# Interface changes in a nanobody designed against an XRE family regulator

The target is a bacterial transcriptional regulator of the XRE family.

Target sequence: MRKSISDSITKTVRDLNKSGLVDDITLRNIEKLCLPEVKDYSPKKITEIRKRFNLSQAALASVFNISTSTVQKWEQGNKKPTGASRKLLDIMERKGLEALM

Starting nanobody, numbered sequentially: QVQLQESGGGLVQAGGSLRLSCTASGRTSSLKQMGWFRQAPGKEREFVATVVLIRGITDYADSVKGRFTISRDNAKNTVYLQMNSLKPEDTAVYYCAAARRLVFGAEEGYDYWGQGTQVTVSS

Every structure and effect on binding described here is a computed estimate, plausible but not measured.

## The CDR2 and CDR3 contact surfaces

Changing nanobody Val52 to Thr leaves predicted affinity about the same. Val52, in CDR2, has no steady contact, whereas Thr lies against target Met101, and nanobody Arg55 gains hydrogen bonds to the backbone of target Ser62 and Val63. These additions bring no clear benefit, so the starting design remains the parent sequence, the best so far and the basis for the next mutant.

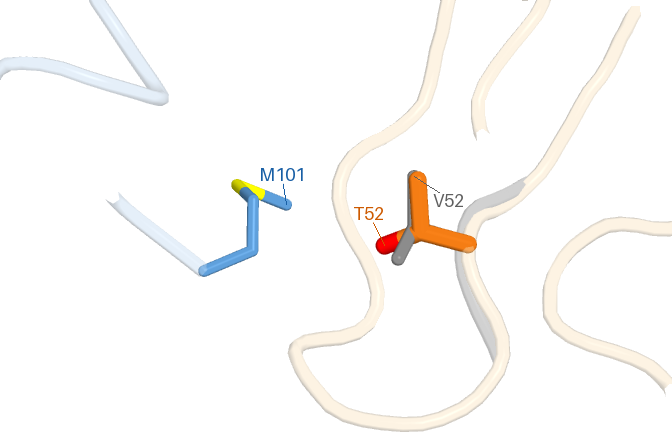
Val52 to Thr, with the old side chain in gray, the new one in orange and target Met101 in blue. Here and below, any dashes link polar atoms that lie close in one sampled model; only those that persist from model to model count as bonds in the text.

The Ile57 to Thr mutant is predicted to bind worse. Ile57 rests on target Ser62, Val63 and Met101, and with Thr the nanobody has no reliable placement. A smaller, more polar side chain probably covers this largely nonpolar patch less well.

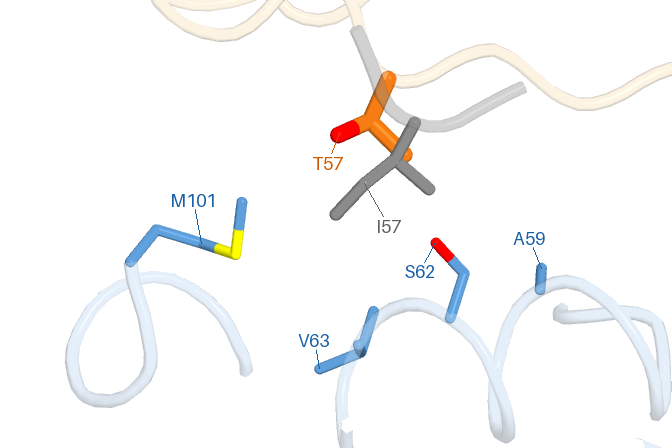
Ile57 to Thr, beside target Ala59, Ser62, Val63 and Met101.

Changing Arg101 to Asn and Val103 to Ser in CDR3 is expected to hurt. In the parent sequence these residues only graze target Glu98 and Asn54, respectively. Such light contacts do little to explain the loss, and the mutant's position on the target is uncertain.

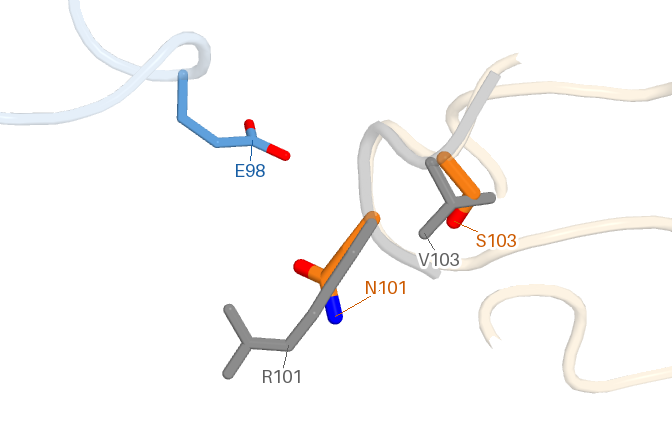
Arg101 to Asn and Val103 to Ser, with target Glu98.

Predicted affinity falls when Ile57 changes to Leu. The contacts with target Ser62, Val63 and Met101 give way to an uncertain binding mode. Because Leu preserves size and hydrophobicity, while Thr preserves branching near the backbone, the site seems to need the combination that Ile offers.

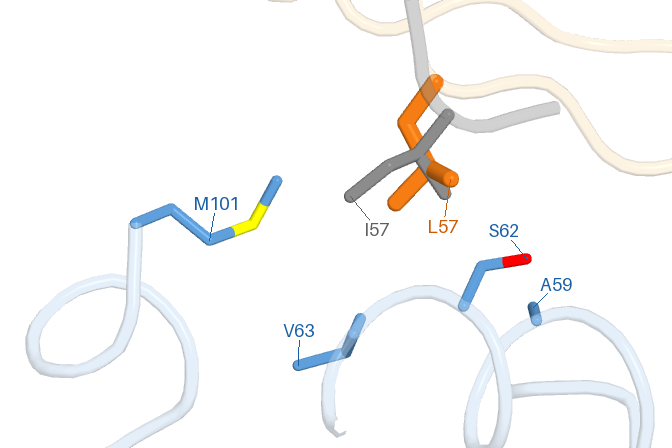
Ile57 to Leu, beside target Ala59, Ser62, Val63 and Met101.

The mutant combining Val103 to Thr with Gly105 to Asn is superior by the score. Thr103, like Val, only brushes target Asn54, but Asn105 settles against that residue, which Gly hardly reached. A polar side chain plausibly suits this polar loop residue, although neither change is tested alone. Both enter the parent sequence.

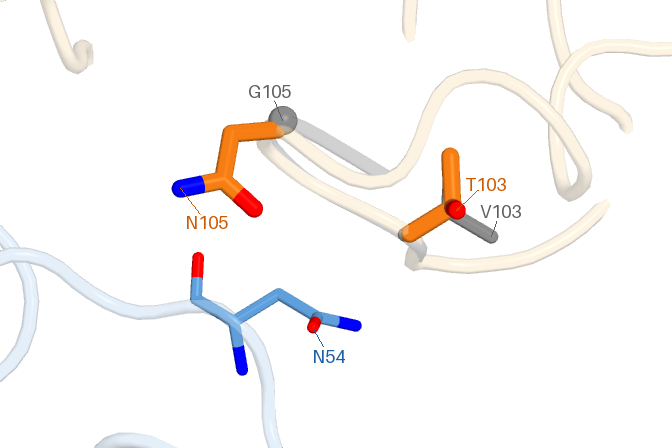
Val103 to Thr and Gly105 to Asn near target Asn54, with the old nanobody superimposed on the new pose.

With Phe104 to Leu and Asn105 to Arg, predicted affinity falls sharply. Phe104 spans target Asn54, Leu55, Ala59 and Leu97, and Asn105 adjoins target Asn54; the mutant cannot be placed with confidence. Either the loss of the broad aromatic ring or the addition of a long, charged neighbor could be responsible.

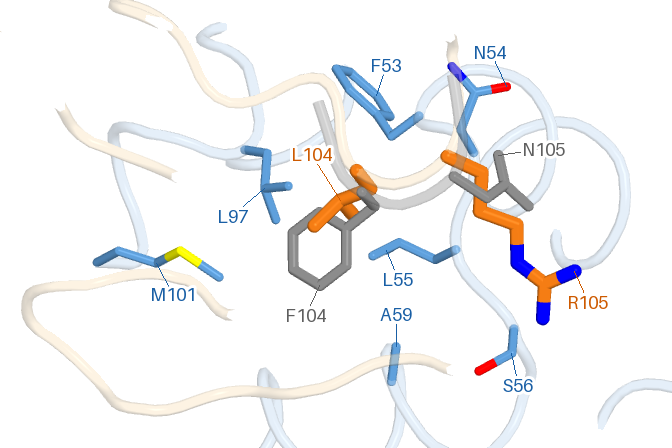
Phe104 to Leu and Asn105 to Arg, among target residues including Asn54, Leu55, Ala59 and Leu97.

Changing Asp59 to Ser together with Leu102 to Ile is expected to hurt greatly. Asp59 hydrogen bonds to both the backbone and side chain of target Ser56 and touches target Ala59. Leu102 lies across target Leu97, Glu98 and Met101, with a backbone hydrogen bond to that Glu. No dependable complex emerges for the mutant, perhaps because Ser lacks the reach and charge of Asp, or because Ile branches differently from Leu.

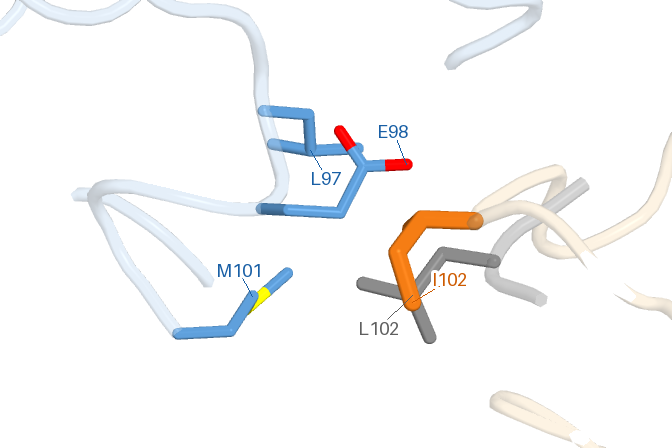
Leu102 to Ile, with target Leu97, Glu98 and Met101.

## CDR1 and the CDR2 residues around target Met101

Gln33 to Leu, in CDR1, gives a mutant that is inferior by the score. Gln33 has no persistent target contact and the mutant's placement is unreliable, so the contacts offer no explanation.

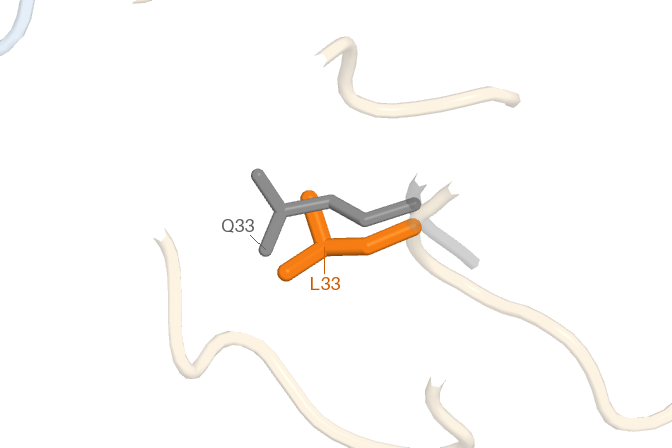
Gln33 to Leu, with no target residue near enough to draw.

The Arg55 to Tyr mutant is predicted to bind far worse. Nanobody Arg55 leans on target Leu21 and Met101 in the parent sequence, whereas Tyr yields no convincing arrangement. A rigid ring may be a poor substitute for the long, flexible, positively charged side chain.

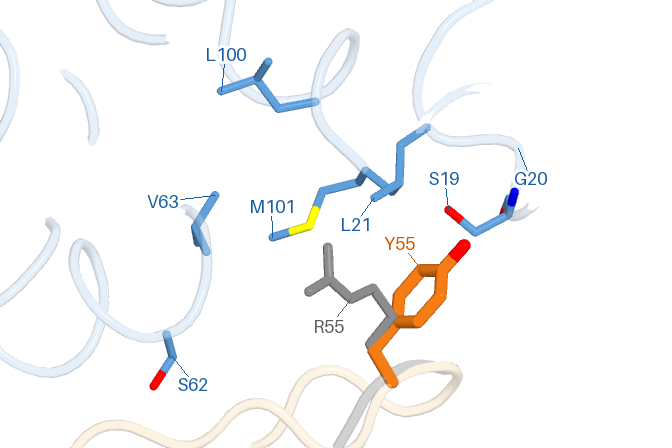
Arg55 to Tyr, overlaid on the parent pose near target Leu21, Ser62, Val63, Leu100 and Met101.

When Arg55 changes to Glu, predicted affinity falls steeply. The mutant's position is too uncertain to show what replaces the contacts with target Leu21 and Met101. Glu is shorter and reverses the charge, and its side chain cannot donate hydrogen bonds to backbone carbonyls, any of which may matter.

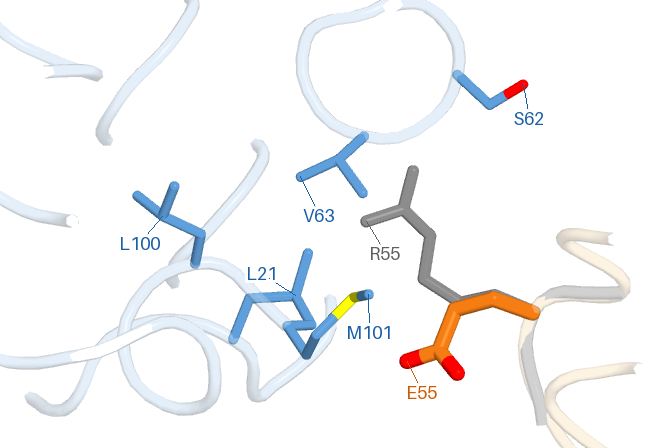
Arg55 to Glu, overlaid on the parent pose near target Leu21, Ser62, Val63, Leu100 and Met101.

A mutant carrying Arg55 to Leu and Phe104 to Met is far inferior by the score. It alters both the CDR2 contact with target Leu21 and Met101 and the aromatic contact around target Leu55 and Leu97, and it has no well-defined binding mode. The effects cannot be separated, but hydrophobic character alone appears insufficient for this pair of positions.

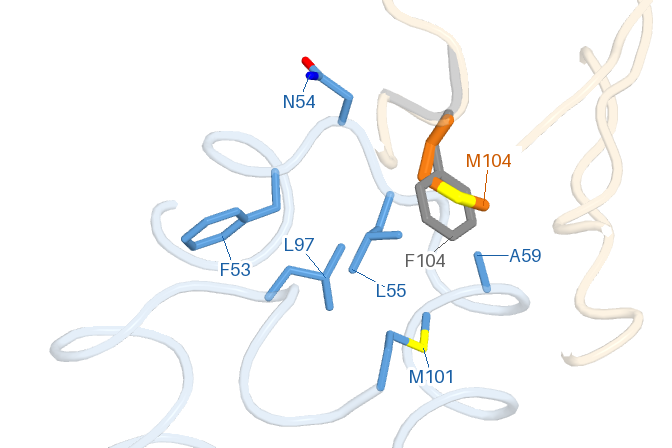
Phe104 to Met, overlaid on the parent pose near target Asn54, Leu55, Ala59 and Leu97.

With Gln33 to Leu and Val52 to Thr together, predicted affinity rises. Leu33, like Gln, makes no steady contact, while Thr52 adds one with target Met101. Nanobody Arg55 and Asn105 gain hydrogen bonds to the backbone of target Ser62 and Asn54, respectively. In exchange, Leu102 loses its backbone hydrogen bond to target Glu98, and Phe104 loses contact with target Ala59. Leu33 alone was unfavorable and Thr52 was neutral in the starting design, so their effects appear to depend on the surrounding sequence. Both are carried forward.

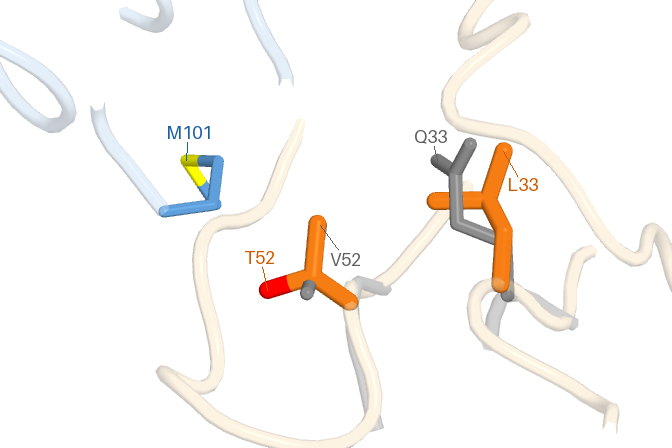
Gln33 to Leu and Val52 to Thr, with target Met101.

## Polar contacts and the edge of CDR2

Changing Asp59 to Leu is expected to hurt severely. The Leu side chain cannot reproduce the hydrogen bonds from Asp to target Ser56, and the mutant finds no reliable position. This suggests that polar bonding matters here beyond simple contact with target Ser56 and Ala59.

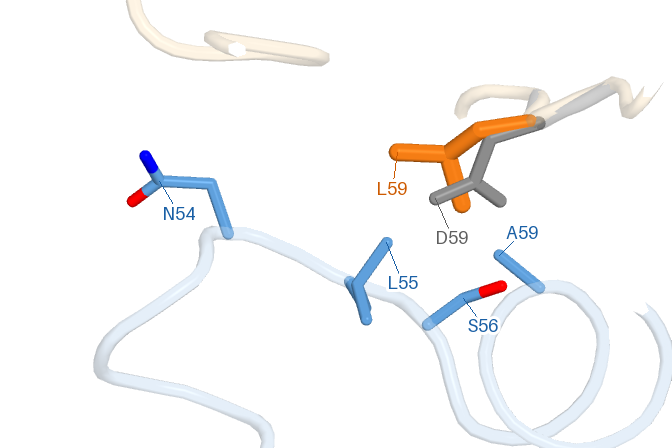
Asp59 to Leu, overlaid on the parent pose beside target Asn54, Leu55, Ser56 and Ala59.

The mutant with Lys32 to Glu and Asp59 to Asn is predicted to bind much worse. In the parent sequence Lys32 forms a salt bridge with target Glu98, and Asp59 bonds to target Ser56. The mutant's geometry is uncertain, but Glu32 could repel the target's Glu98, and neutral Asn may accept hydrogen bonds less strongly than Asp.

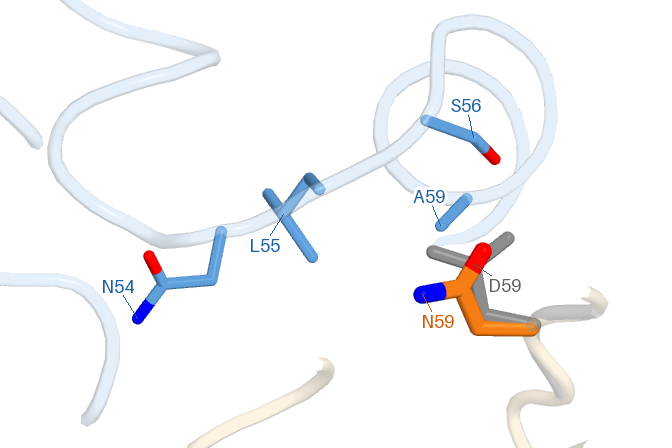
Asp59 to Asn, overlaid on the parent pose beside target Asn54, Leu55, Ser56 and Ala59.

The Leu53 to Arg mutant is predicted to bind better. Neither side chain contacts the target steadily, although nearby nanobody Arg55 gains a contact with target Val63. The benefit is presumably indirect, perhaps through the conformation of CDR2. Arg53 joins the parent sequence.

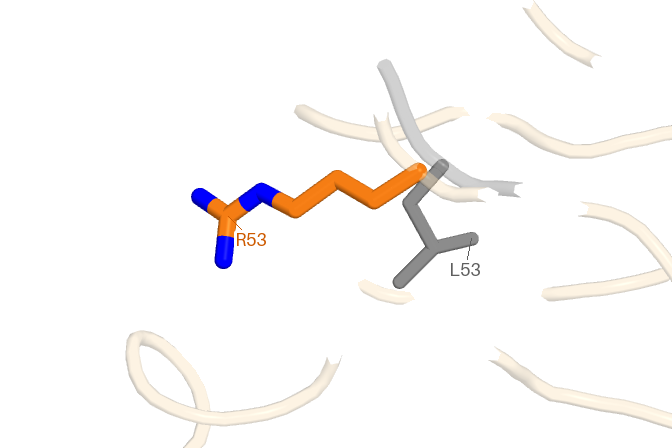
Leu53 to Arg, with no target residue near enough to draw.

## Contacts around target Asn54 and Glu98

Predicted affinity falls sharply on changing Thr103 to Val and Asn105 to Gly, which restores the starting residues. In the current parent sequence Thr103 makes a backbone hydrogen bond to target Asn54, while Asn105 rests against that residue and bonds to its backbone. The mutant has no trustworthy placement, consistent with this pair helping to hold CDR3 against the target loop.

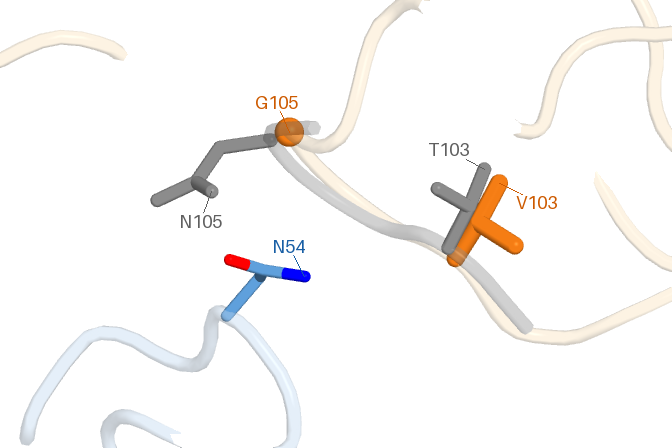
Thr103 to Val and Asn105 to Gly, with target Asn54.

Lys32 to Asn produces a mutant that is far inferior by the score. Lys lies against target Glu98 and pairs with its charge, whereas the shorter, neutral Asn makes no lasting target contact. This single change points to the salt bridge as an important part of the interface.

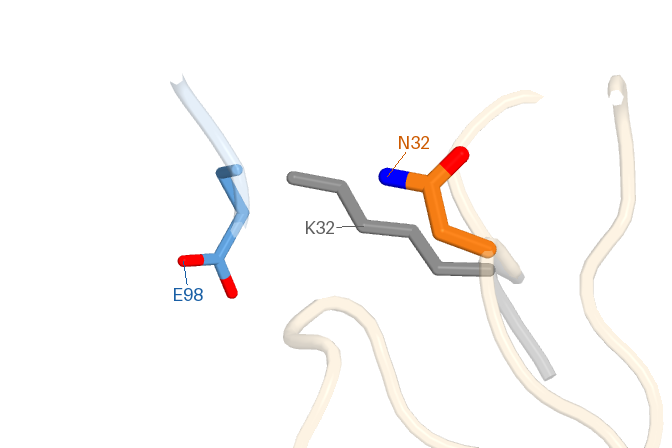
Lys32 to Asn, with target Glu98.

Changing Thr103 to Asn is expected to hurt. Both residues make the backbone hydrogen bond to target Asn54, so the contacts do not account for the difference. The branched Thr side chain may support the loop's shape better.

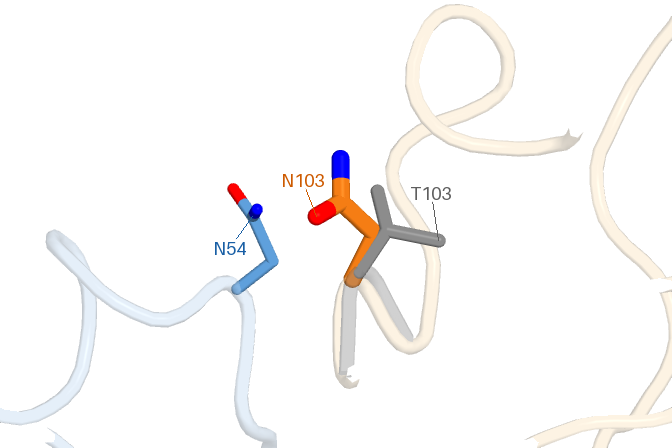
Thr103 to Asn, with target Asn54.

With Asp59 to Val and Leu102 to Asn, the nanobody is predicted to bind far worse. Val removes the side chain that hydrogen bonds to target Ser56, and Asn introduces a polar group where Leu covers target Leu97, Glu98 and Met101. The mutant cannot be positioned reliably, and either mismatch could contribute.

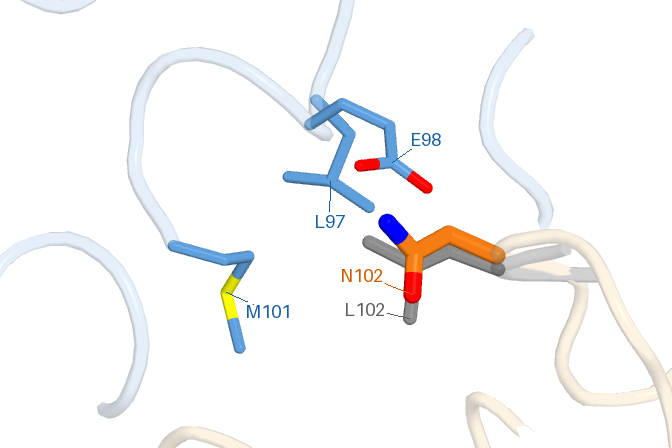
Leu102 to Asn, overlaid on the parent pose beside target Leu97, Glu98 and Met101.

## The whole interface

The best design carries Gln33 to Leu, Val52 to Thr, Leu53 to Arg, Val103 to Thr and Gly105 to Asn. It is predicted to bind far better than the starting nanobody, with moderate confidence in the modelled interface.

Final sequence: QVQLQESGGGLVQAGGSLRLSCTASGRTSSLKLMGWFRQAPGKEREFVATVTRIRGITDYADSVKGRFTISRDNAKNTVYLQMNSLKPEDTAVYYCAAARRLTFNAEEGYDYWGQGTQVTVSS

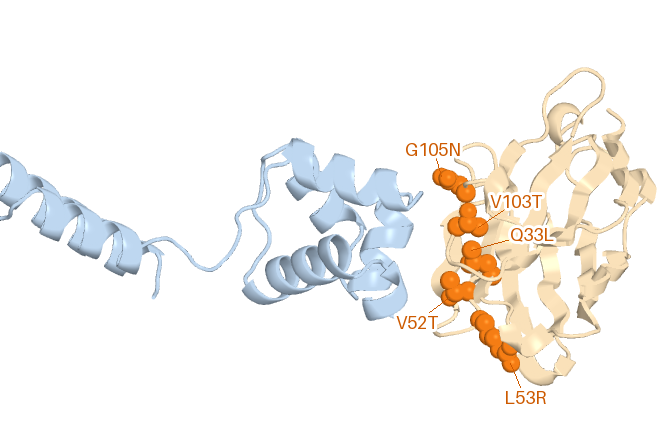
The final complex, with the target in pale blue, the nanobody in pale orange and side chains that differ from the start as orange spheres.

The predictions favor a binder with closely fitted hydrophobic side chains: Ile57 against target Ser62, Val63 and Met101, Leu102 across target Leu97, Glu98 and Met101, and aromatic Phe104 against target Asn54, Leu55 and Leu97. The evidence is most direct for Ile57, since the other two are changed only in double mutants.

Around these, the favored polar residues are a positive Lys32 opposite target Glu98, a hydrogen bond acceptor, Asp59, at target Ser56, and a long donor, Arg55, which in the final model reaches the backbone of target Ser62, Val63 and Leu100. Thr103 and Asn105 together suit the target's Asn54 loop. Leu33 is favored in combination with Thr52, which touches target Met101, and Arg53 is favored despite having no steady contact.

The predictions argue against removing the charge at nanobody positions 32 or 55, making position 59 hydrophobic, or assuming that similar nonpolar side chains are interchangeable. They favor preserving the main contacts while adjusting the residues beside them.